The target was an auto-transporter adhesin head GIN domain-containing protein from Hydrogenobacter, possibly a single domain of it. The site consisted mainly of two stretches of β-strand and their adjoining loops, and the binder was a nanobody, numbered here sequentially along its chain. All structures and statements about binding came from computed predictions of the interface, not from measurement.

Target sequence: MKRVLFLFSLFLLSMAEPVKLSKNIHIKVIDAEGITHHLRGISCNGRDYLKVSEGSIEYSIPFESIKHIKVLSQKEGILDINVELTNGIERRISVSANTYCTSQSELGKASFYIKDVRDIFIEKGEQR

Starting nanobody: QVQLVESGGGSVQPGESLRLSCQASGRDANLNIMAWYRQAPGKQRELVARITRVGIIIYGDSAWGRFTISRDNTRNTVYLQMTSLNVEDTAVYYCNGKRYLGSGYTESVDYWGRGTQVTVSS

Folding the sequences together gives this model.
């Protein structure tokens, strides 16, 4: 309850902060063979953002800003992906194929490499 | 039809490790999902771990941090590496497999092995 208020004024600067729980983020993962997985929350490489590259510039895109990730191709450990942001902007960018994500399912903790999925759809919703 | 055969069970002391194997055989033995469940006396069967052919994994709460599931699709075999075993891990461990029918992934057949006993006692 008060934990977020205790630490949160420090999110934007180099302060130590517990990993934010994203229980109101619902994701639908379609894996590389087409099976759908319904999950809650997402963290990749221990972060609540996706680290991506566009040319020589690296960016961090918070999962809260992402509506859809589509894996297009892979070459030499780099994935070519399309990212649709919640504001409707789409970008074709790169991410490491070794990006390792964890999430939560009704059955327990889920884990996967981004190279092993086809699509990730991300929605914010109210917990019910 | 698909047959699942577990192996690797046995008796160990607390803190020790075991590795379970389950091989699927038969027509269409390349199962979409393979899993380990367990059932202790007087308890309901519970998920230990589940893995798809492409490597999406779910761990049940009792396994997270201690157990590792993996599979070898060329051998149609799933493994469960169990470490830091304690007496509460004593159970019959069952291999489960799921094959989806058709391309829609809406209908499936489940297969169950006969189980392998794991006993942890001091």
């Amino acid at each position: 309850m008060k934990r977020v208020l205790f630490l949160f004024s420090l999110f934007l600067l180099s302060m130590a902060e517990p990993v934010k729980l994203s229980k109101n983020i619902h994701i639908k993962v379609i894996d590389a063979e087409g099976i759908t997985h319904h999950l809650r929350g997402i963290s990749c490489n221990g972060r609540d953002y996706l680290k991506v590259s566009e040319g020589s510039i690296e960016y961090s895109i918070p999962f809260e800003s992402i509506k859809h990730i589509k894996v297009l191709s892979q070459k030499e450990g780099i994935l070519d992906i399309n990212v649709e942001l919640t504001n409707g902007i789409e970008r074709r960018i790169s991410v490491s194929a070794n990006t390792y994500c964890t999430s939560q399912s009704e059955l327990g903790k889920a884990s996967f490499y981004i190279k092993d999925v086809r699509d990730i759809f991300i929605e914010k919703g109210e917990q019910r | 039809q698909v047959q699942l055969v577990e192996s690797g069970g046995g008796s160990v002391q607390p803190g020790e490790s075991l590795r379970l194997s389950c091989q699927a055989s038969g027509r269409d033995a390349n199962l979409n999902i393979m899993a380990w469940y367990r059932q202790a006396p007087g308890k309901q069967r519970e998920l230990v771990a589940r893995i798809t052919r492409v490597g999406i994994i779910i761990y049940g709460d009792s396994a997270w941090g201690r157990f590792t599931i993996s599979r070898d699709n060329t051998r149609n075999t799933v493994y469960l590496q169990m470490t830091s075993l304690n007496v509460e891990d004593t159970a019959v461990y069952y291999c489960n497999g799921k094959r989806y029918l058709g391309s829609g992934y809406t209908e499936s057949v489940d297969y169950w092995g006969r189980g392998t006993q794991v006993t942890v006692s001091s």

In the starting model, the binder's CDR2 ran alongside target residues L107 to F112 and also reached D31 to E33 and H37. Its CDR3 rested on target G34 and I35.

The first trial, Y105F, gave a gain in predicted affinity. In CDR3, the tyrosine had packed against target G34 and I35 and formed a hydrogen bond to the backbone of E33. Phenylalanine kept the packing without that bond, which suggested that the hydroxyl had not repaid the cost of shedding its water. This variant became the current lead.

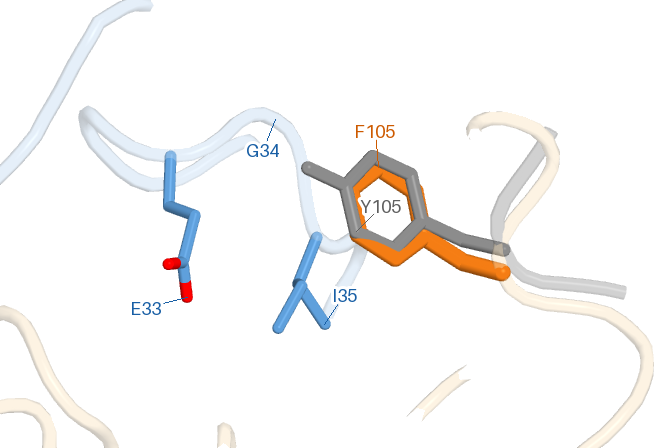
Y105F beside target E33, G34 and I35, with the old side chain gray, the new one orange and target residues blue. The close-ups each come from a single predicted structure, whose polar contacts are dashed; only those that persist from model to model count as bonds in the text.

In this binder, F105I sharply reduced predicted binding. The ring had lain against target G34 and I35, whereas the isoleucine variant could not be placed reliably on the target. A flat ring can approach a glycine closely, and a branched side chain probably fitted less well.

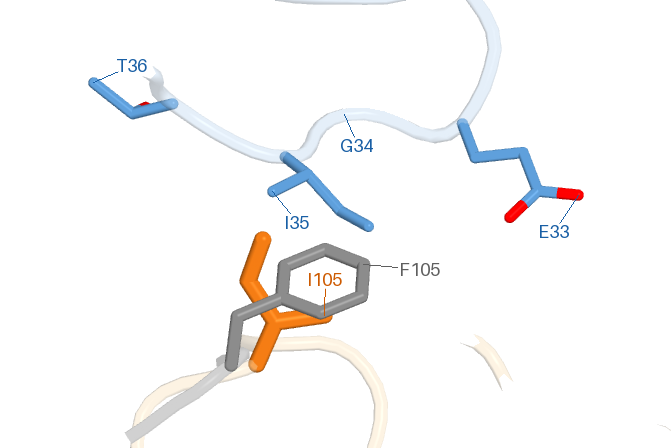
F105I with target E33, G34, I35 and T36.

Relative to the current lead, predicted binding deteriorated greatly with T52S. This CDR2 threonine had only grazed target D31 and H37, yet removing its methyl group left no dependable model of the complex. Such faint contacts did not explain so large an effect.

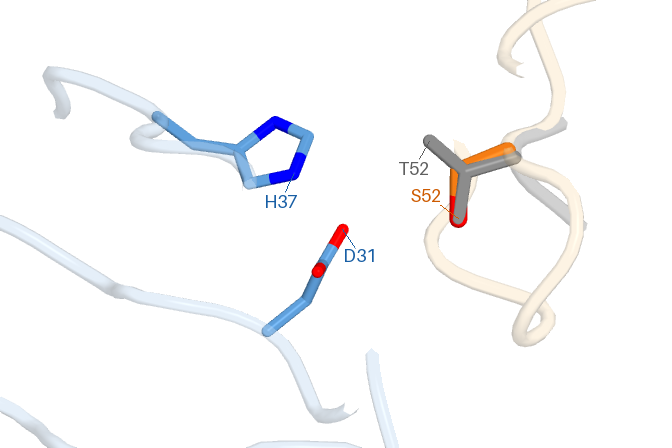
T52S near target D31 and H37.

With Y59A, the predicted affinity rose. Both residues made the same backbone hydrogen bond from CDR2 to target K109, an interaction that needs no particular side chain. The ring was evidently dispensable, although the contacts did not reveal why its removal helped. The current lead now carried Y105F+Y59A.

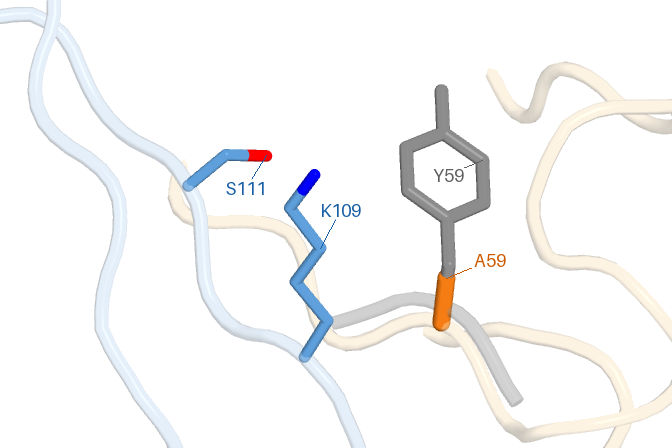
Y59A with target K109 and S111.

The replacement F105G produced a loss of predicted affinity. Without a side chain, this position gave up its packing on target G34 and I35 and made no lasting contact. The loss was smaller than with isoleucine, so an ill-fitting side chain may have cost more than an empty space.

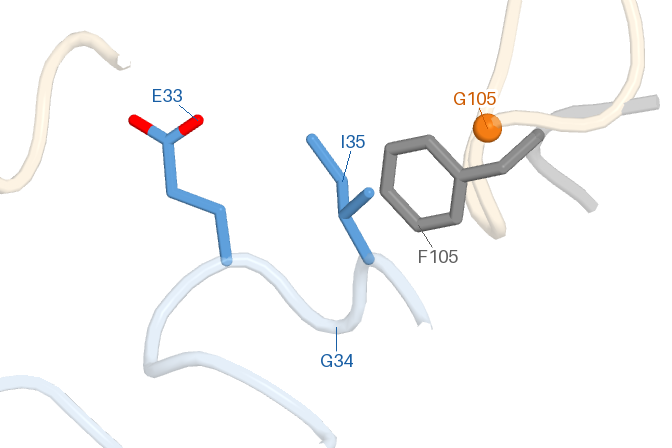
F105G beside target E33, G34 and I35.

Introducing G55L strongly weakened predicted binding. The CDR2 glycine had just brushed target S111, and with leucine no reliable binding arrangement emerged. Leucine may have crowded the target, or the turn may have required backbone angles that glycine adopts most easily.

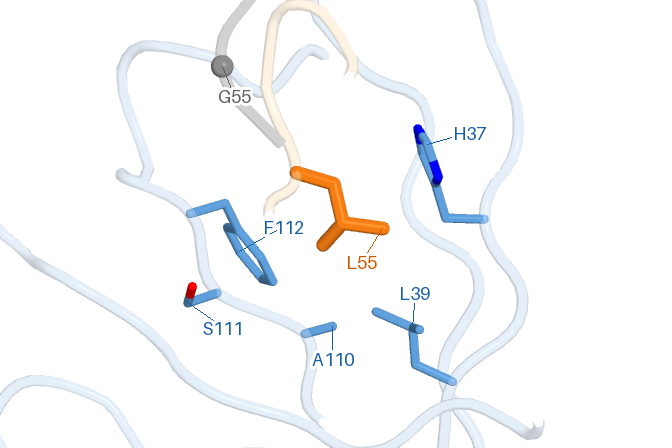
G55L laid onto the earlier design's pose, with target H37, L39, A110, S111 and F112.

After Y100L, predicted binding remained about level with that of the current lead. Tyrosine and leucine both packed against target I35, suggesting that this CDR3 position needed a nonpolar surface but not necessarily a ring. Tyrosine was retained.

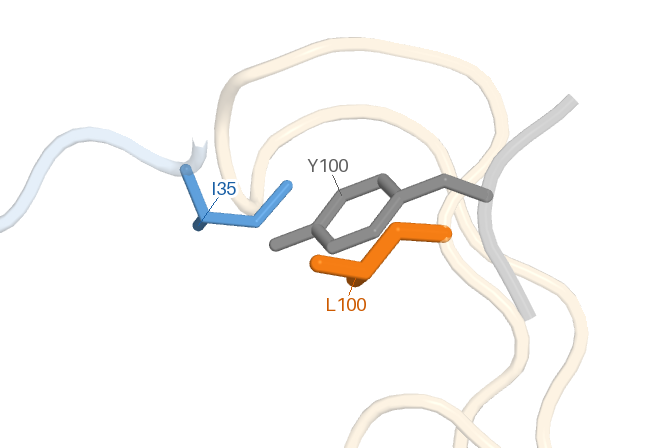
Y100L next to target I35.

With I57H, the predicted affinity fell steeply. Histidine preserved the backbone hydrogen bond from CDR2 to target S111 and even added packing against that residue, so the contacts did not account for the decline. One possibility was that isoleucine, which branches at its β-carbon and favors extended backbones, better supported the pairing of the two chains.

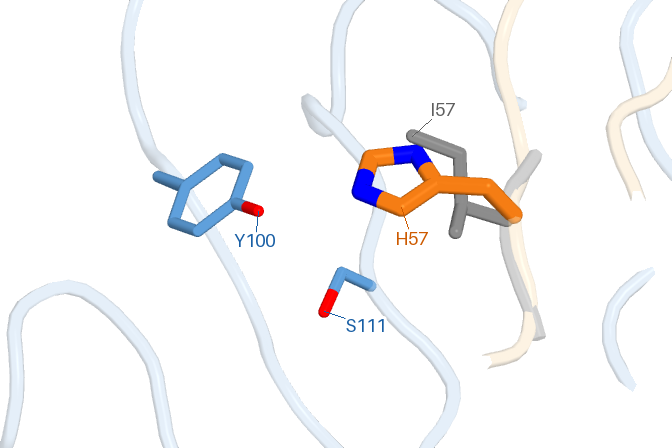
I57H with the target's Y100 and S111.

The R53H variant showed a large loss of predicted affinity. In CDR2, arginine had both packed against target E33 and formed a salt bridge with it. Histidine, shorter and mostly uncharged at neutral pH, kept only the packing. The charge pair therefore appeared to be an important anchor.

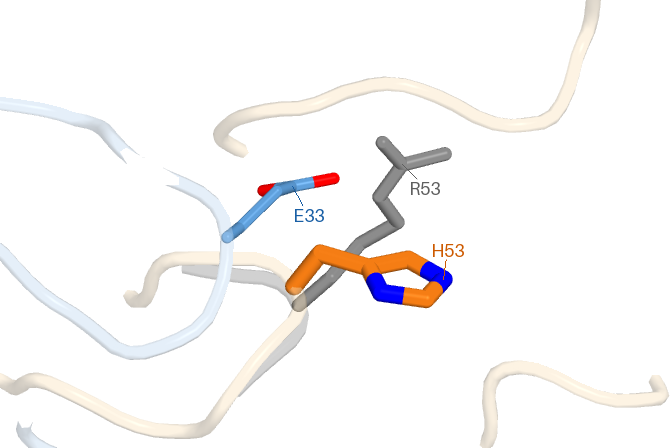
R53H beside target E33.

In the same background, Y100D greatly reduced predicted binding. Aspartate made no stable contact where tyrosine had packed on target I35, and the binder's F105 also lost its contact with target G34. A short, charged side chain was presumably a poor partner for the patch that leucine had suited, and the disturbance seemed to spread through CDR3.

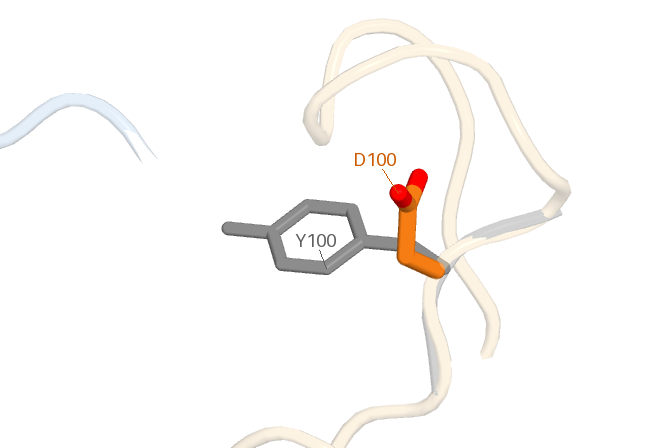
Y100D, with the old binder laid onto the new pose and no target residue close enough to be drawn.

Compared with the current lead, I56Y made predicted binding far worse. The CDR2 isoleucine had nestled among target D31, H37 and F112, but the tyrosine variant yielded no trustworthy complex. A space bordered by these residues probably had too little room for the longer, rigid ring.

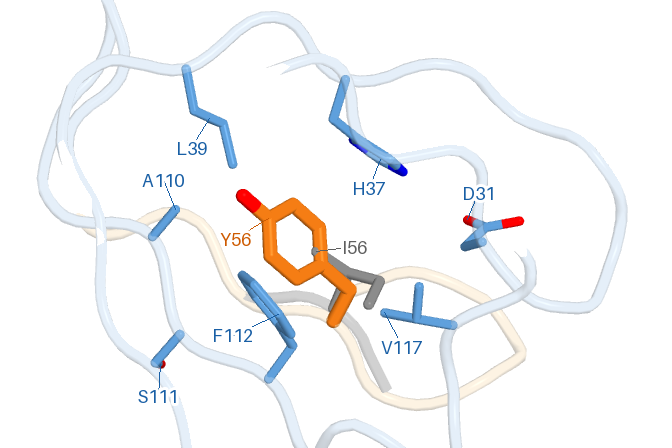
I56Y laid onto the earlier design's pose, with target residues including D31, H37, F112 and V117.

With I57V, the predicted affinity stayed about where it was, as did the backbone hydrogen bond to target S111. Valine shares the nonpolar, β-branched character that histidine lacks, supporting the idea that this position served mainly to shape the strand. Isoleucine was kept.

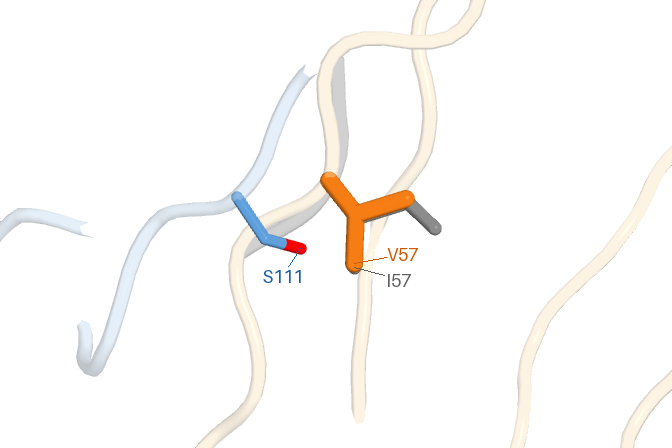
I57V alongside target S111.

The replacement T52H left predicted affinity near parity. Histidine packed against target H37, where threonine had only skimmed D31 and H37. The position thus had room for a ring, but this contact brought no net benefit, and the replacement was not carried forward.

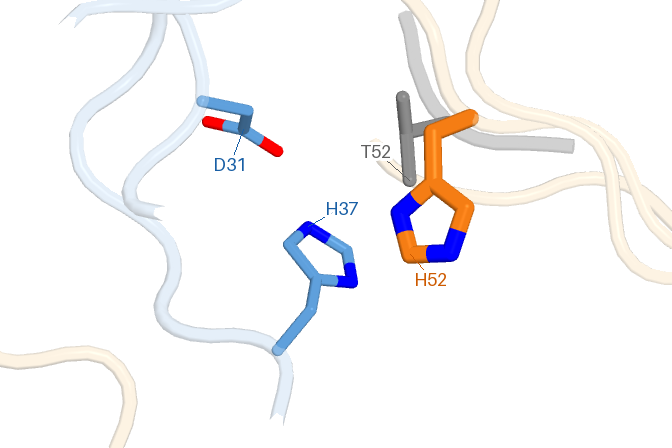
T52H near target D31 and H37.

In this binder, T52Y boosted predicted binding. In place of the threonine's marginal contacts, tyrosine packed against both H37 and I35 of the target. Since histidine had packed only on H37, the extra reach to nonpolar I35 was the likely source of the gain. The replacement joined the current lead.

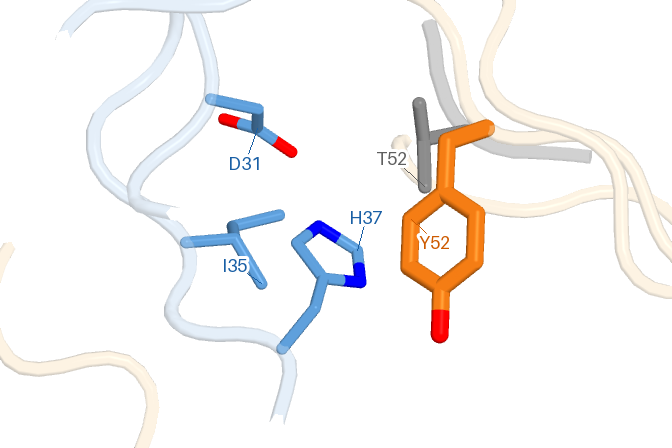
T52Y with target D31, I35 and H37.

Relative to that lead, predicted binding deteriorated with R50Y. Tyrosine packed against target L107, which the CDR2 arginine had scarcely reached, but the hydrogen bond from N32 in the binder's CDR1 to target E33 disappeared. The local gain may have been outweighed by a shift elsewhere in the interface, and arginine was retained.

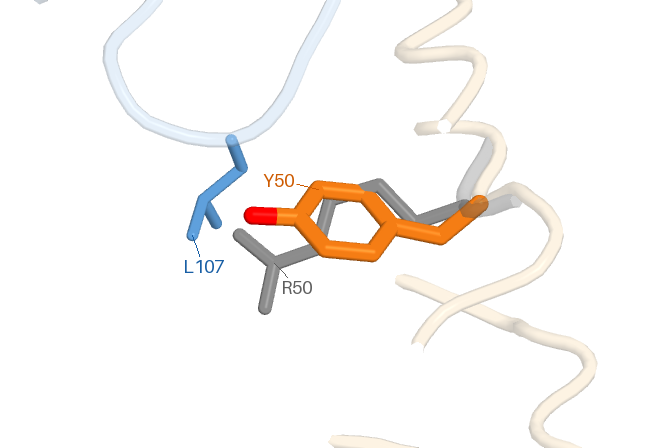
R50Y beside target L107.

The best design overall was Y105F+Y59A+T52Y. Its interface was modelled with confidence, and its predicted binding was far better than that of the starting nanobody.

Final nanobody: QVQLVESGGGSVQPGESLRLSCQASGRDANLNIMAWYRQAPGKQRELVARIYRVGIIIAGDSAWGRFTISRDNTRNTVYLQMTSLNVEDTAVYYCNGKRYLGSGFTESVDYWGRGTQVTVSS

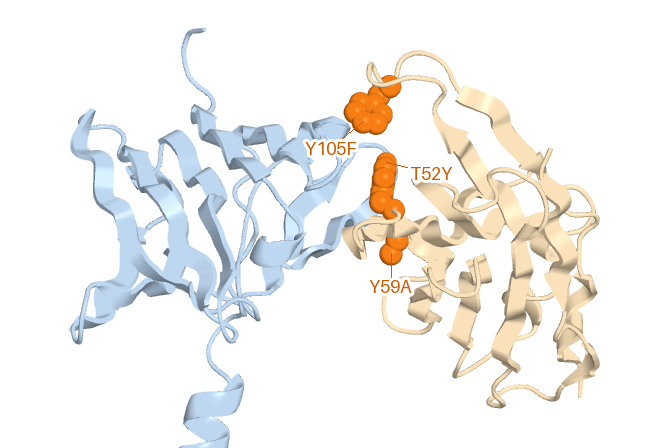
The final complex, with the target pale blue, the binder pale orange and the side chains that differ from the start as orange spheres.

The predictions favored a binder whose CDR2 paired with the target backbone, through position 57 to S111 and position 59 to K109. A β-branched, nonpolar residue suited 57, while alanine was preferable to tyrosine at 59. Target E33 was held by a salt bridge from binder R53 and a hydrogen bond from N32, and binder I56 fitted among target D31, H37 and F112. The binder's V54, I58 and W64 supplied further packing but were never varied.

Around target G34, I35 and H37, the models favored broad, largely nonpolar side chains: tyrosine at binder position 52, tyrosine or leucine at 100, and phenylalanine at 105. They disfavored added bulk at 55 or 56, histidine at 53 or 57, serine at 52, aspartate at 100, isoleucine or glycine at 105, and tyrosine at 50, even where a replacement created a new contact.